# Side-chain replacements in a minibinder against PemK

Target, the growth inhibitor PemK from Candidatus Kaiserbacteria (possibly one domain of it): MTDRRGDVVATLFPFADGVSAKKRPALICAGPWRVTSTIEVCWVVMITTTILKGWPGDLKVPDPTTAGLPVPSIIRTLKLACIDTRNITRTIGTLDKATLAAVQRNIQKRLRG

Starting binder, 81 residues: MKEKILELLRKQLFEDLSNEEFKEVMAELMEVLEKEQGFPIGVNEKGERYPFNNLEIKNGILEIDFKPAYSKEKGKIEIPV

This is the structural model for those sequences.
């Protein structure tokens, strides 16, 4: 399968400082693409627990078990990263298509020109 | 310049790009970001360009954070959205 949109992965997710990263679940929302013989990248959206203060555009994961998530979680649609797929340690689950579409719509709405 | 950044991000996120199309869009985005910052960004050991970007949207502002090549400073671009 070449289309990975909707996969929930365990990955190093970079912080804004460009140096540090933390392992966390993330949703693949675009890609992957092979850009060189050694580099493949994709866009991911941050997933975090629902105990944190919500951001605009946060969406609940409706079925955490199918997404491979041990606790109630949210998709933070306004926090994304372009990552090297070598930072993905494993695929842990999938997100339903309706929720993926809602994620995409939230991001698209904020990036319209 | 900022409208071009948004256009190129939307292409990456929402169009079904082939590898070759993505490489073109990525290269163009990196060139635009370099012009905005005034120095090279995202260069690997083979001299190939690729993004390591964070995007965050808060308070109507899109923040793009990236690590410039050959600099200790991180690059940041803010776009009203």
């Amino acid at each position: 399968m070449t289309d990975r949109r909707g996969d929930v992965v365990a990955t190093l997710f970079p912080f804004a400082d460009g140096v540090s990263a933390k392992k966390r679940p993330a949703l693949i929302c675009a890609g992957p693409w092979r850009v060189t013989s050694t580099i493949e990248v994709c866009w991911v959206v941050m997933i975090t627990t629902t105990i944190l203060k919500g951001w605009p555009g946060d969406l609940k994961v409706p079925d955490p078990t199918t997404a491979g998530l041990p606790v109630p979680s949210i998709i933070r649609t306004l926090k994304l990263a372009c990552i090297d797929t070598r930072n993905i340690t494993r695929t842990i689950g999938t997100l339903d298509k309706a929720t993926l579409a809602a994620v995409q719509r939230n991001i698209q709405k904020r990036l319209r020109g | 310049m900022k409208e071009k950044i948004l256009e190129l991000l939307r292409k990456q996120l929402f169009e079904d790009l082939s590898n070759e199309e993505f490489k073109e869009v990525m290269a163009e985005l990196m060139e635009v970001l370099e012009k905005e910052q005034g120095f090279p960004i995202g260069v690997n050991e083979k001299g190939e360009r690729y993004p390591f970007n964070n995007l965050e949207i808060k308070n109507g502002i899109l923040e793009i954070d990236f690590k410039p090549a050959y600099s200790k400073e991180k690059g940041k671009i803010e776009i009203p959205v």

The binder's first helix lies against target Trp43 and the target helix bearing Ile107, Gln108 and Leu111. Its second helix meets the target loop at Trp33 to Val35, and its first strand pairs with the target backbone at Leu78, Leu80 and Cys82.

Every structure and binding effect described here is predicted by computation, not measured. All replacements are in the binder, and each mutant is built on and compared with the running best, initially the starting design.

## 1. Leu13Asn, Glu48Asp

Leu13, in the first helix, rests against target Trp43, and the loop residue Glu48 touches target Thr36. The mutant scores far below the starting design.

Both new residues keep those partners, while binder Met26 and Leu62 lose their target contacts. A polar amide is a poor substitute for leucine beside an indole ring, so Asn13 is the likelier cause, though it is not tested alone.

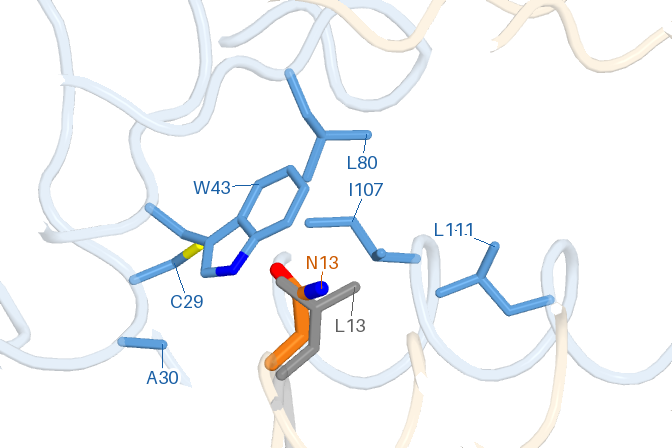
Leu13Asn near target Trp43, Leu80 and Leu111, with the old side chain gray, the new one orange and target residues blue. Dashes in these pictures mark polar contacts in a single prediction; some don't hold up in repeat predictions, and the text doesn't count them.

## 2. Gln12Phe, Ile57Leu

Gln12 hydrogen-bonds to target Trp43. Ile57, in the first strand, bonds to the backbone of target Leu78 and contacts it and Arg110. The pair is predicted to be strongly deleterious.

Phe12 leans on Trp43 but cannot make the hydrogen bond. Leu57 keeps its partners, yet binder Asn53 loses its backbone bond to target Cys82. Either lost bond could contribute.

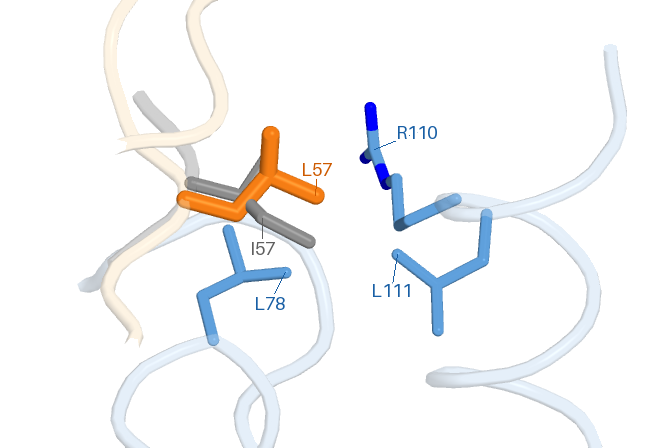
Ile57Leu beside target Leu78, Arg110 and Leu111.

## 3. Glu3Asp, Asn19Trp, Phe22Val, Leu55Pro

Glu3 has no steady target contact. In the second helix, Asn19 bonds to the backbone of target Arg34, and Phe22 covers target Trp33, Val35 and Val41. Leu55 contacts target Trp43 and pairs with target Leu80. This mutant scores far below the running best.

No reliable complex emerges. Proline lacks the backbone NH used in strand pairing, and valine would fill much less space than Phe22, so there are several plausible causes.

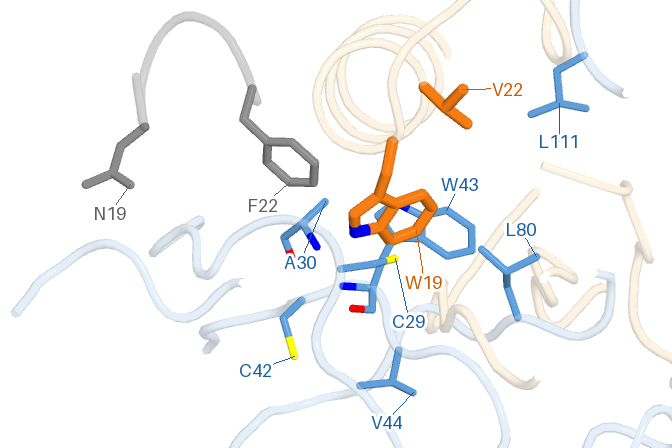
Phe22Val and Asn19Trp, overlaid on the earlier design's pose, with target Cys29, Trp43 and Leu80 among the residues drawn.

## 4. Asn53Ile, Asp65Ser

Asn53, in the first strand, makes a backbone bond to target Cys82. Asp65, in the second, touches target Ala16. The combination is predicted to be beneficial and becomes the running best.

Ile53 keeps the backbone bond and adds contact with target Trp43, while Ser65 hydrogen-bonds to the Ala16 backbone. Isoleucine suits both a strand and an aromatic neighbor, which may explain the gain, but serine could share the credit.

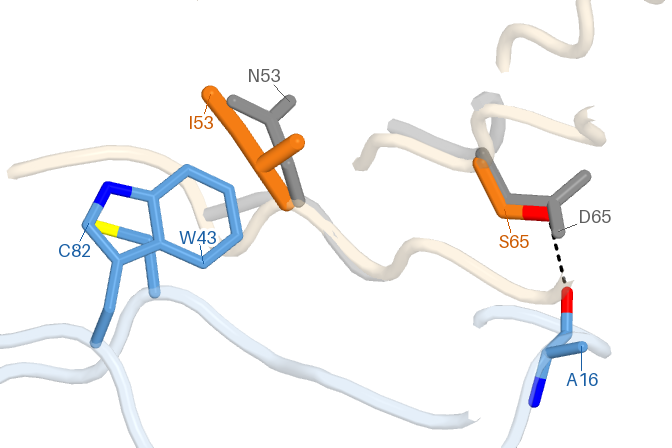
Asn53Ile and Asp65Ser with target Ala16, Trp43 and Cys82.

## 5. Leu9Gln, Arg10Gln, Glu56Met, Leu62Glu

Leu9 touches target Trp43, and Arg10 bonds to the backbone of target Leu111. Glu56 contacts target Trp55 and forms a salt bridge with target Lys79, while Leu62 lies against Leu111. The predicted effect is severely deleterious.

The binder's placement becomes uncertain. Putting an amide and a charge where two leucines met hydrophobic target residues is a likely cost, alongside the removal of two charged contacts.

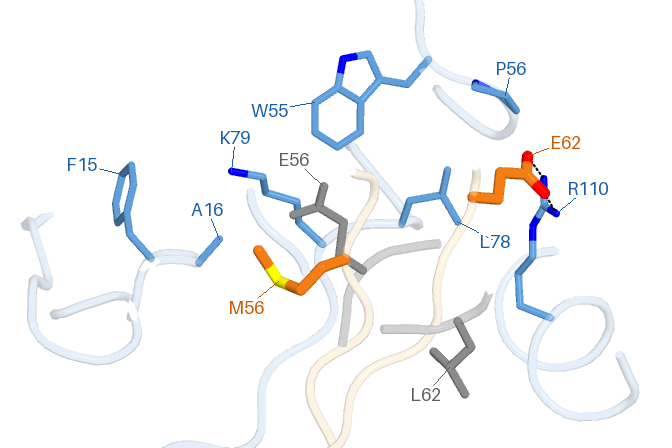
Glu56Met and Leu62Glu with target residues including Trp55, Lys79 and Arg110.

## 6. Leu6Ile, Pro51Leu, Asn54Asp, Lys74Ile

Leu6 grazes target Leu111, and Pro51 has no steady contact in the running best. Asn54 lightly brushes the target loop around Phe15, and Lys74 bonds to the backbone of target Asp17. The mutant scores above the running best, and all four replacements are carried forward.

Ile6 settles against Leu111, and Asp54 contacts Phe15 and forms a salt bridge with target Lys79. Leu51 and Ile74 make little or no contact. Elsewhere, binder Arg10 gains a bond to the backbone of target Gln108, and binder Phe52 reaches target Ile39. The gain cannot be assigned to any one change.

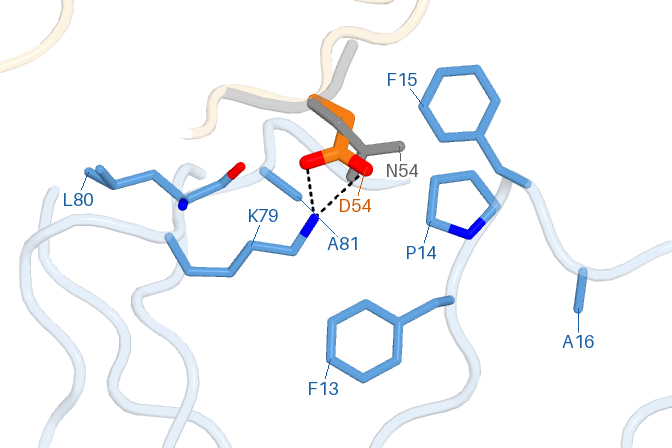
Asn54Asp among target Pro14, Phe15, Lys79 and Leu80.

## 7. Ile53Leu, Val81Ile

Ile53 contacts target Trp43 and Cys82, and the terminal Val81 just reaches target Arg110. The result is predicted to be neutral, so the running best stands.

The contacts are unchanged. Leucine appears to offer Trp43 much the same nonpolar surface as isoleucine.

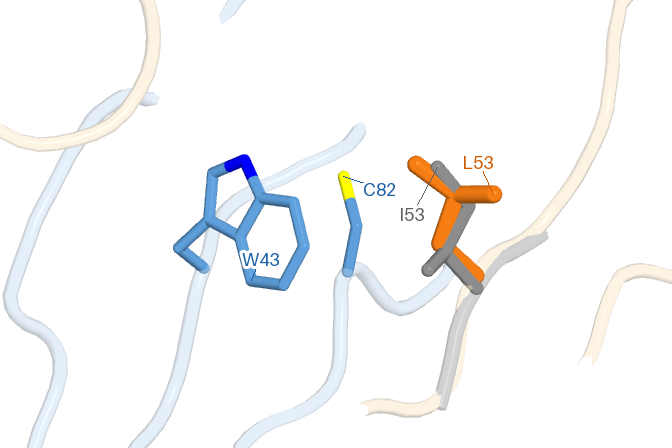
Ile53Leu beside target Trp43 and Cys82.

## 8. Ile6Leu, Lys46Tyr

Ile6 sits against target Leu111, and the loop residue Lys46 hydrogen-bonds to target Ser37. The mutant scores level with the running best and is not kept.

Both new side chains only skim the target, and binder Arg10 loses its bond to target Gln108. These contacts seem dispensable, and Leu6Ile is unlikely to explain the gain in mutant 6 by itself.

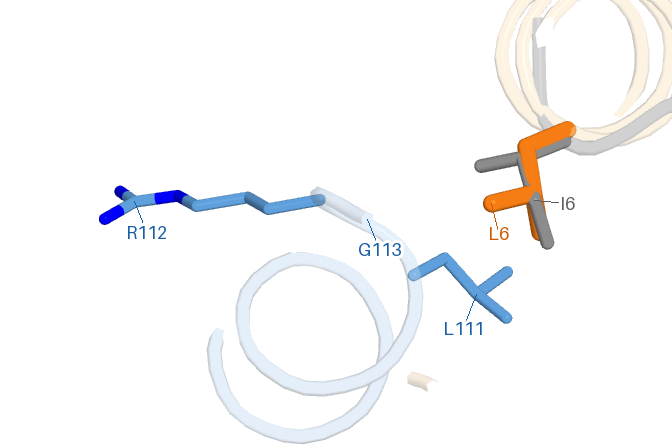
Ile6Leu near target Leu111, Arg112 and Gly113.

## 9. Leu9Gln, Gln12Asn, Leu17Tyr, Glu48Arg

Leu9 and Gln12 both meet target Trp43. Leu17 bonds through its backbone to target Trp33, and Glu48 touches target Thr36. Together the replacements score far below the running best.

The prediction finds no dependable binding mode. As in mutant 5, Leu9Gln puts a polar group beside Trp43, and the shorter Asn12 may not reach the ring. The loop changes may also contribute.

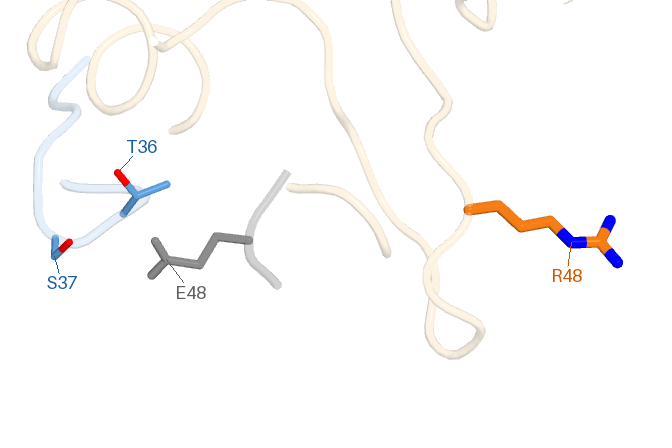
Glu48Arg, overlaid on the earlier design's pose, near target Thr36 and Ser37.

## 10. Leu13Ser, Lys23Arg, Leu55Phe, Ser65Arg

Leu13 and Leu55 lie against target Trp43, with Leu55 also meeting target Leu80. Lys23 touches target Val35, and Ser65 now only brushes target Phe15. This set is predicted to be highly deleterious.

The complex is too uncertain for contacts to be read. Serine would remove nonpolar cover from Trp43, echoing mutant 1, while phenylalanine may crowd the space Leu55 fills.

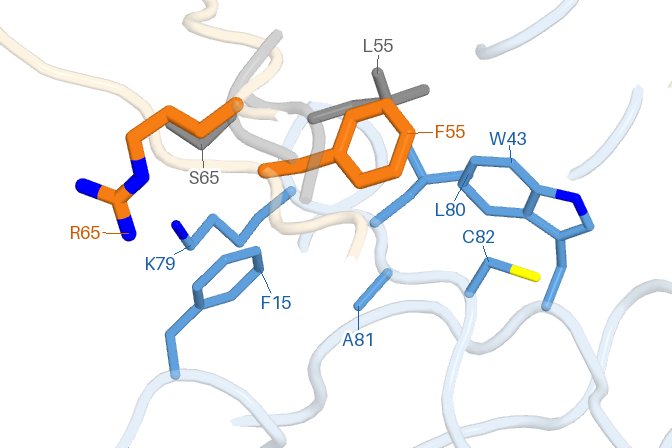
Leu55Phe and Ser65Arg, overlaid on the earlier design's pose, with target Phe15, Trp43 and Leu80.

## 11. Ile6Ala, Phe14Met, Ser18Pro, Glu56Arg

Ile6 contacts target Leu111, Phe14 covers target Ile107 and Gln108, and Ser18 grazes target Trp33. Glu56 meets target Trp55 and Lys79. The mutant scores below the running best.

Ala6 loses contact, while Met14 and Pro18 keep their partners. Arg56 still touches Trp55 but gives up the Lys79 salt bridge. Reduced hydrophobic bulk on the first helix and a reversed charge near the lysine are both possible costs.

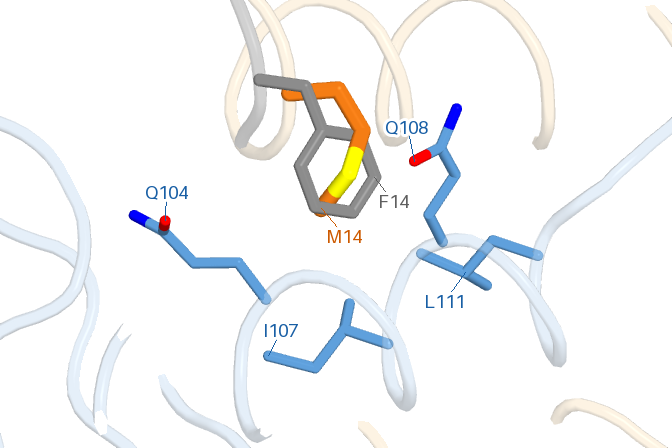
Phe14Met against target Gln104, Ile107, Gln108 and Leu111.

## 12. Arg10Ser, Val81Asp

Arg10 bonds to the backbone of target Gln108 and Leu111, and Val81 has marginal contact with target Arg110. The prediction for this pair is deleterious.

Ser10 touches target Arg112 but makes neither bond, and Asp81 has no steady partner. Arginine's reach and positive charge suit the carbonyls at the end of a helix, so its removal is the likelier cause.

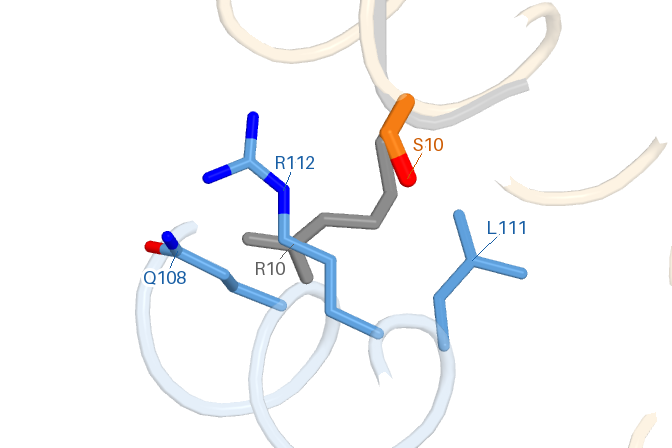
Arg10Ser near target Gln108, Leu111 and Arg112.

## 13. Ile5Val, Ile53Leu

Ile5 has no steady target contact, while Ile53 meets target Trp43 and Cys82. The mutant scores about the same as the running best, which stays.

Val5 remains off the interface, and Leu53 again preserves the contacts. A new hydrogen bond from binder Tyr70 to target Thr36 brings no evident gain.

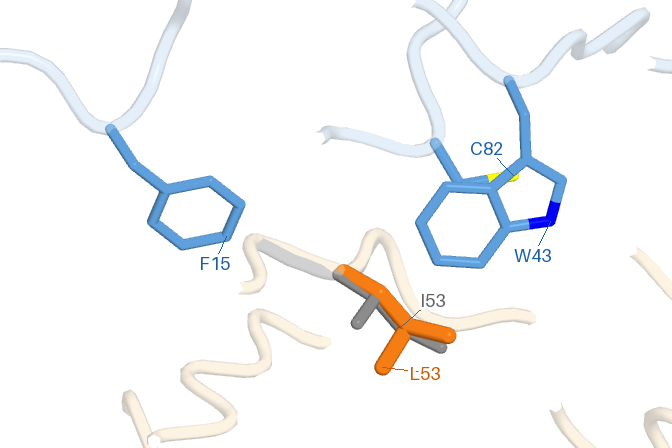
Ile53Leu with target Phe15, Trp43 and Cys82.

## 14. Gln12Glu, Asp16Pro, Tyr50Pro, Val81Ile

Gln12 hydrogen-bonds to target Trp43, and Asp16 forms a salt bridge with target Arg5. Tyr50 rests on target Val35 and Val41, and Val81 skims target Arg110. The four are predicted to be neutral together and are not kept.

Glu12 has glutamine's length and retains the Trp43 bond. Pro16 gives up the salt bridge, Pro50 contacts target Thr36 and Ile39 instead, and Ile81 stays marginal. These binder loop positions appear forgiving.

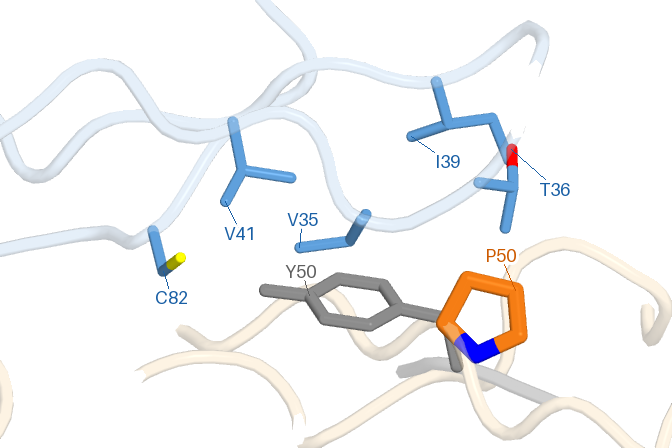
Tyr50Pro near target Val35, Thr36, Ile39 and Val41.

## 15. Ile6Glu, Ile53Val, Asp54Arg, Lys67Arg

Ile6 touches target Leu111, and Ile53 target Trp43. Asp54 pairs with target Lys79 and, like Lys67, contacts target Phe15. The mutant scores on a par with the running best, which is retained.

Glu6 makes only faint contact, and Val53 still reaches Trp43. Arg54 bonds to the backbone of target Pro14, and Arg67 to that of target Gly18. Both salt bridges to Lys79 disappear, as does binder Leu9's contact with Trp43. The new bonds may offset these losses and the like charge beside Lys79.

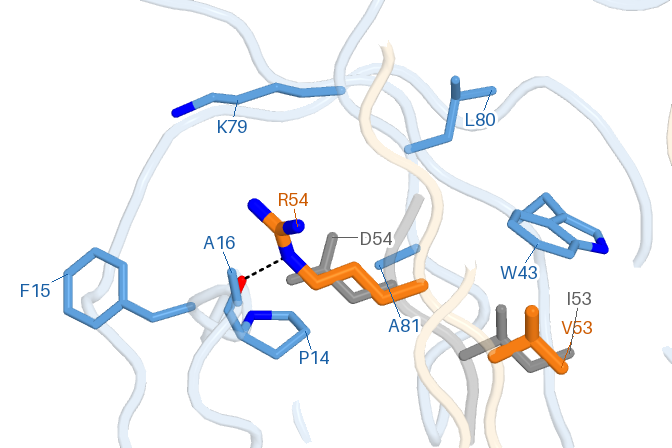
Asp54Arg and Ile53Val with target Pro14, Phe15, Trp43 and Lys79.

## 16. Ile53Leu, Asp54Lys

Ile53 contacts target Trp43 and Cys82, and Asp54 contacts target Phe15 and Lys79. The predicted effect is neutral, leaving the running best unchanged.

Leu53 behaves as before, and Lys54 lies along target Phe13 and Phe15 without a salt bridge. Since either charge is tolerated at position 54, contact with this target loop may matter more than pairing with Lys79.

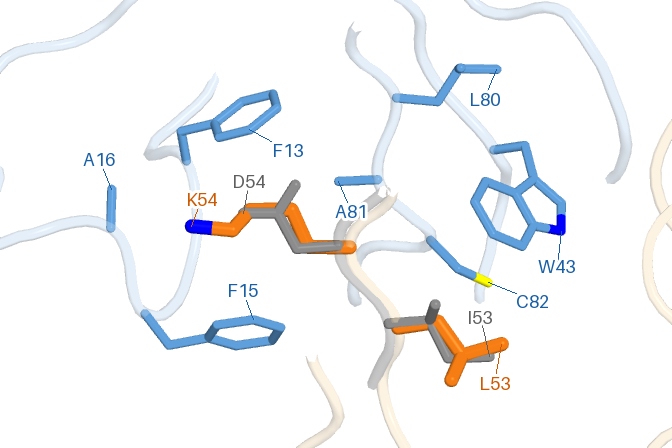
Asp54Lys and Ile53Leu with target Phe13, Phe15, Trp43 and Cys82.

## The resulting design

Mutant 6 is the overall best, carrying Leu6Ile, Pro51Leu, Asn53Ile, Asn54Asp, Asp65Ser and Lys74Ile. It scores above the start, and its interface is predicted with confidence.

Final binder: MKEKIIELLRKQLFEDLSNEEFKEVMAELMEVLEKEQGFPIGVNEKGERYLFIDLEIKNGILEISFKPAYSKEIGKIEIPV

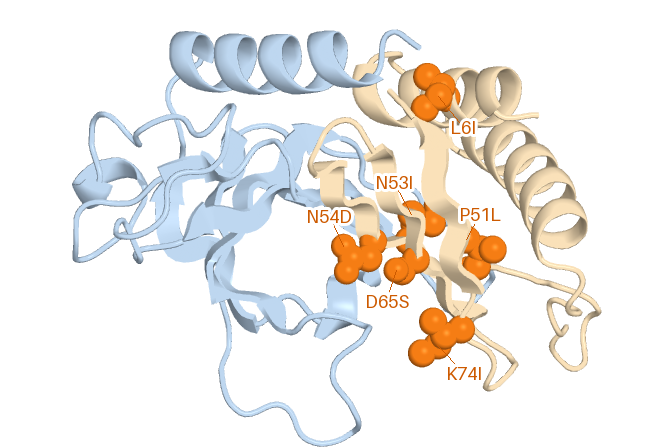
The final complex, with the target pale blue, the binder pale orange and side chains that differ from the start as orange spheres.

## What this target wants from a binder

The predictions favor aliphatic cover around target Trp43: leucine at binder positions 9, 13 and 55, and isoleucine, leucine or valine at 53. Glutamine or glutamate at 12 supplies a hydrogen bond to the ring. Binder positions 53, 55 and 57 hold the strand pairing with target Cys82, Leu80 and Leu78.

The best-scoring designs also keep binder Arg10, Phe14 and Leu62 against the target's last helix, Phe22 over target Trp33, Val35 and Val41, and Glu56 near target Lys79. Binder positions 6, 16, 46, 50 and 54 allow more variety.

The changes to avoid are polar side chains at binder positions 9, 13 or 62, proline in the pairing strand at 55, and a short residue at 10. Each appears only alongside other replacements, so these remain inferences from the predictions.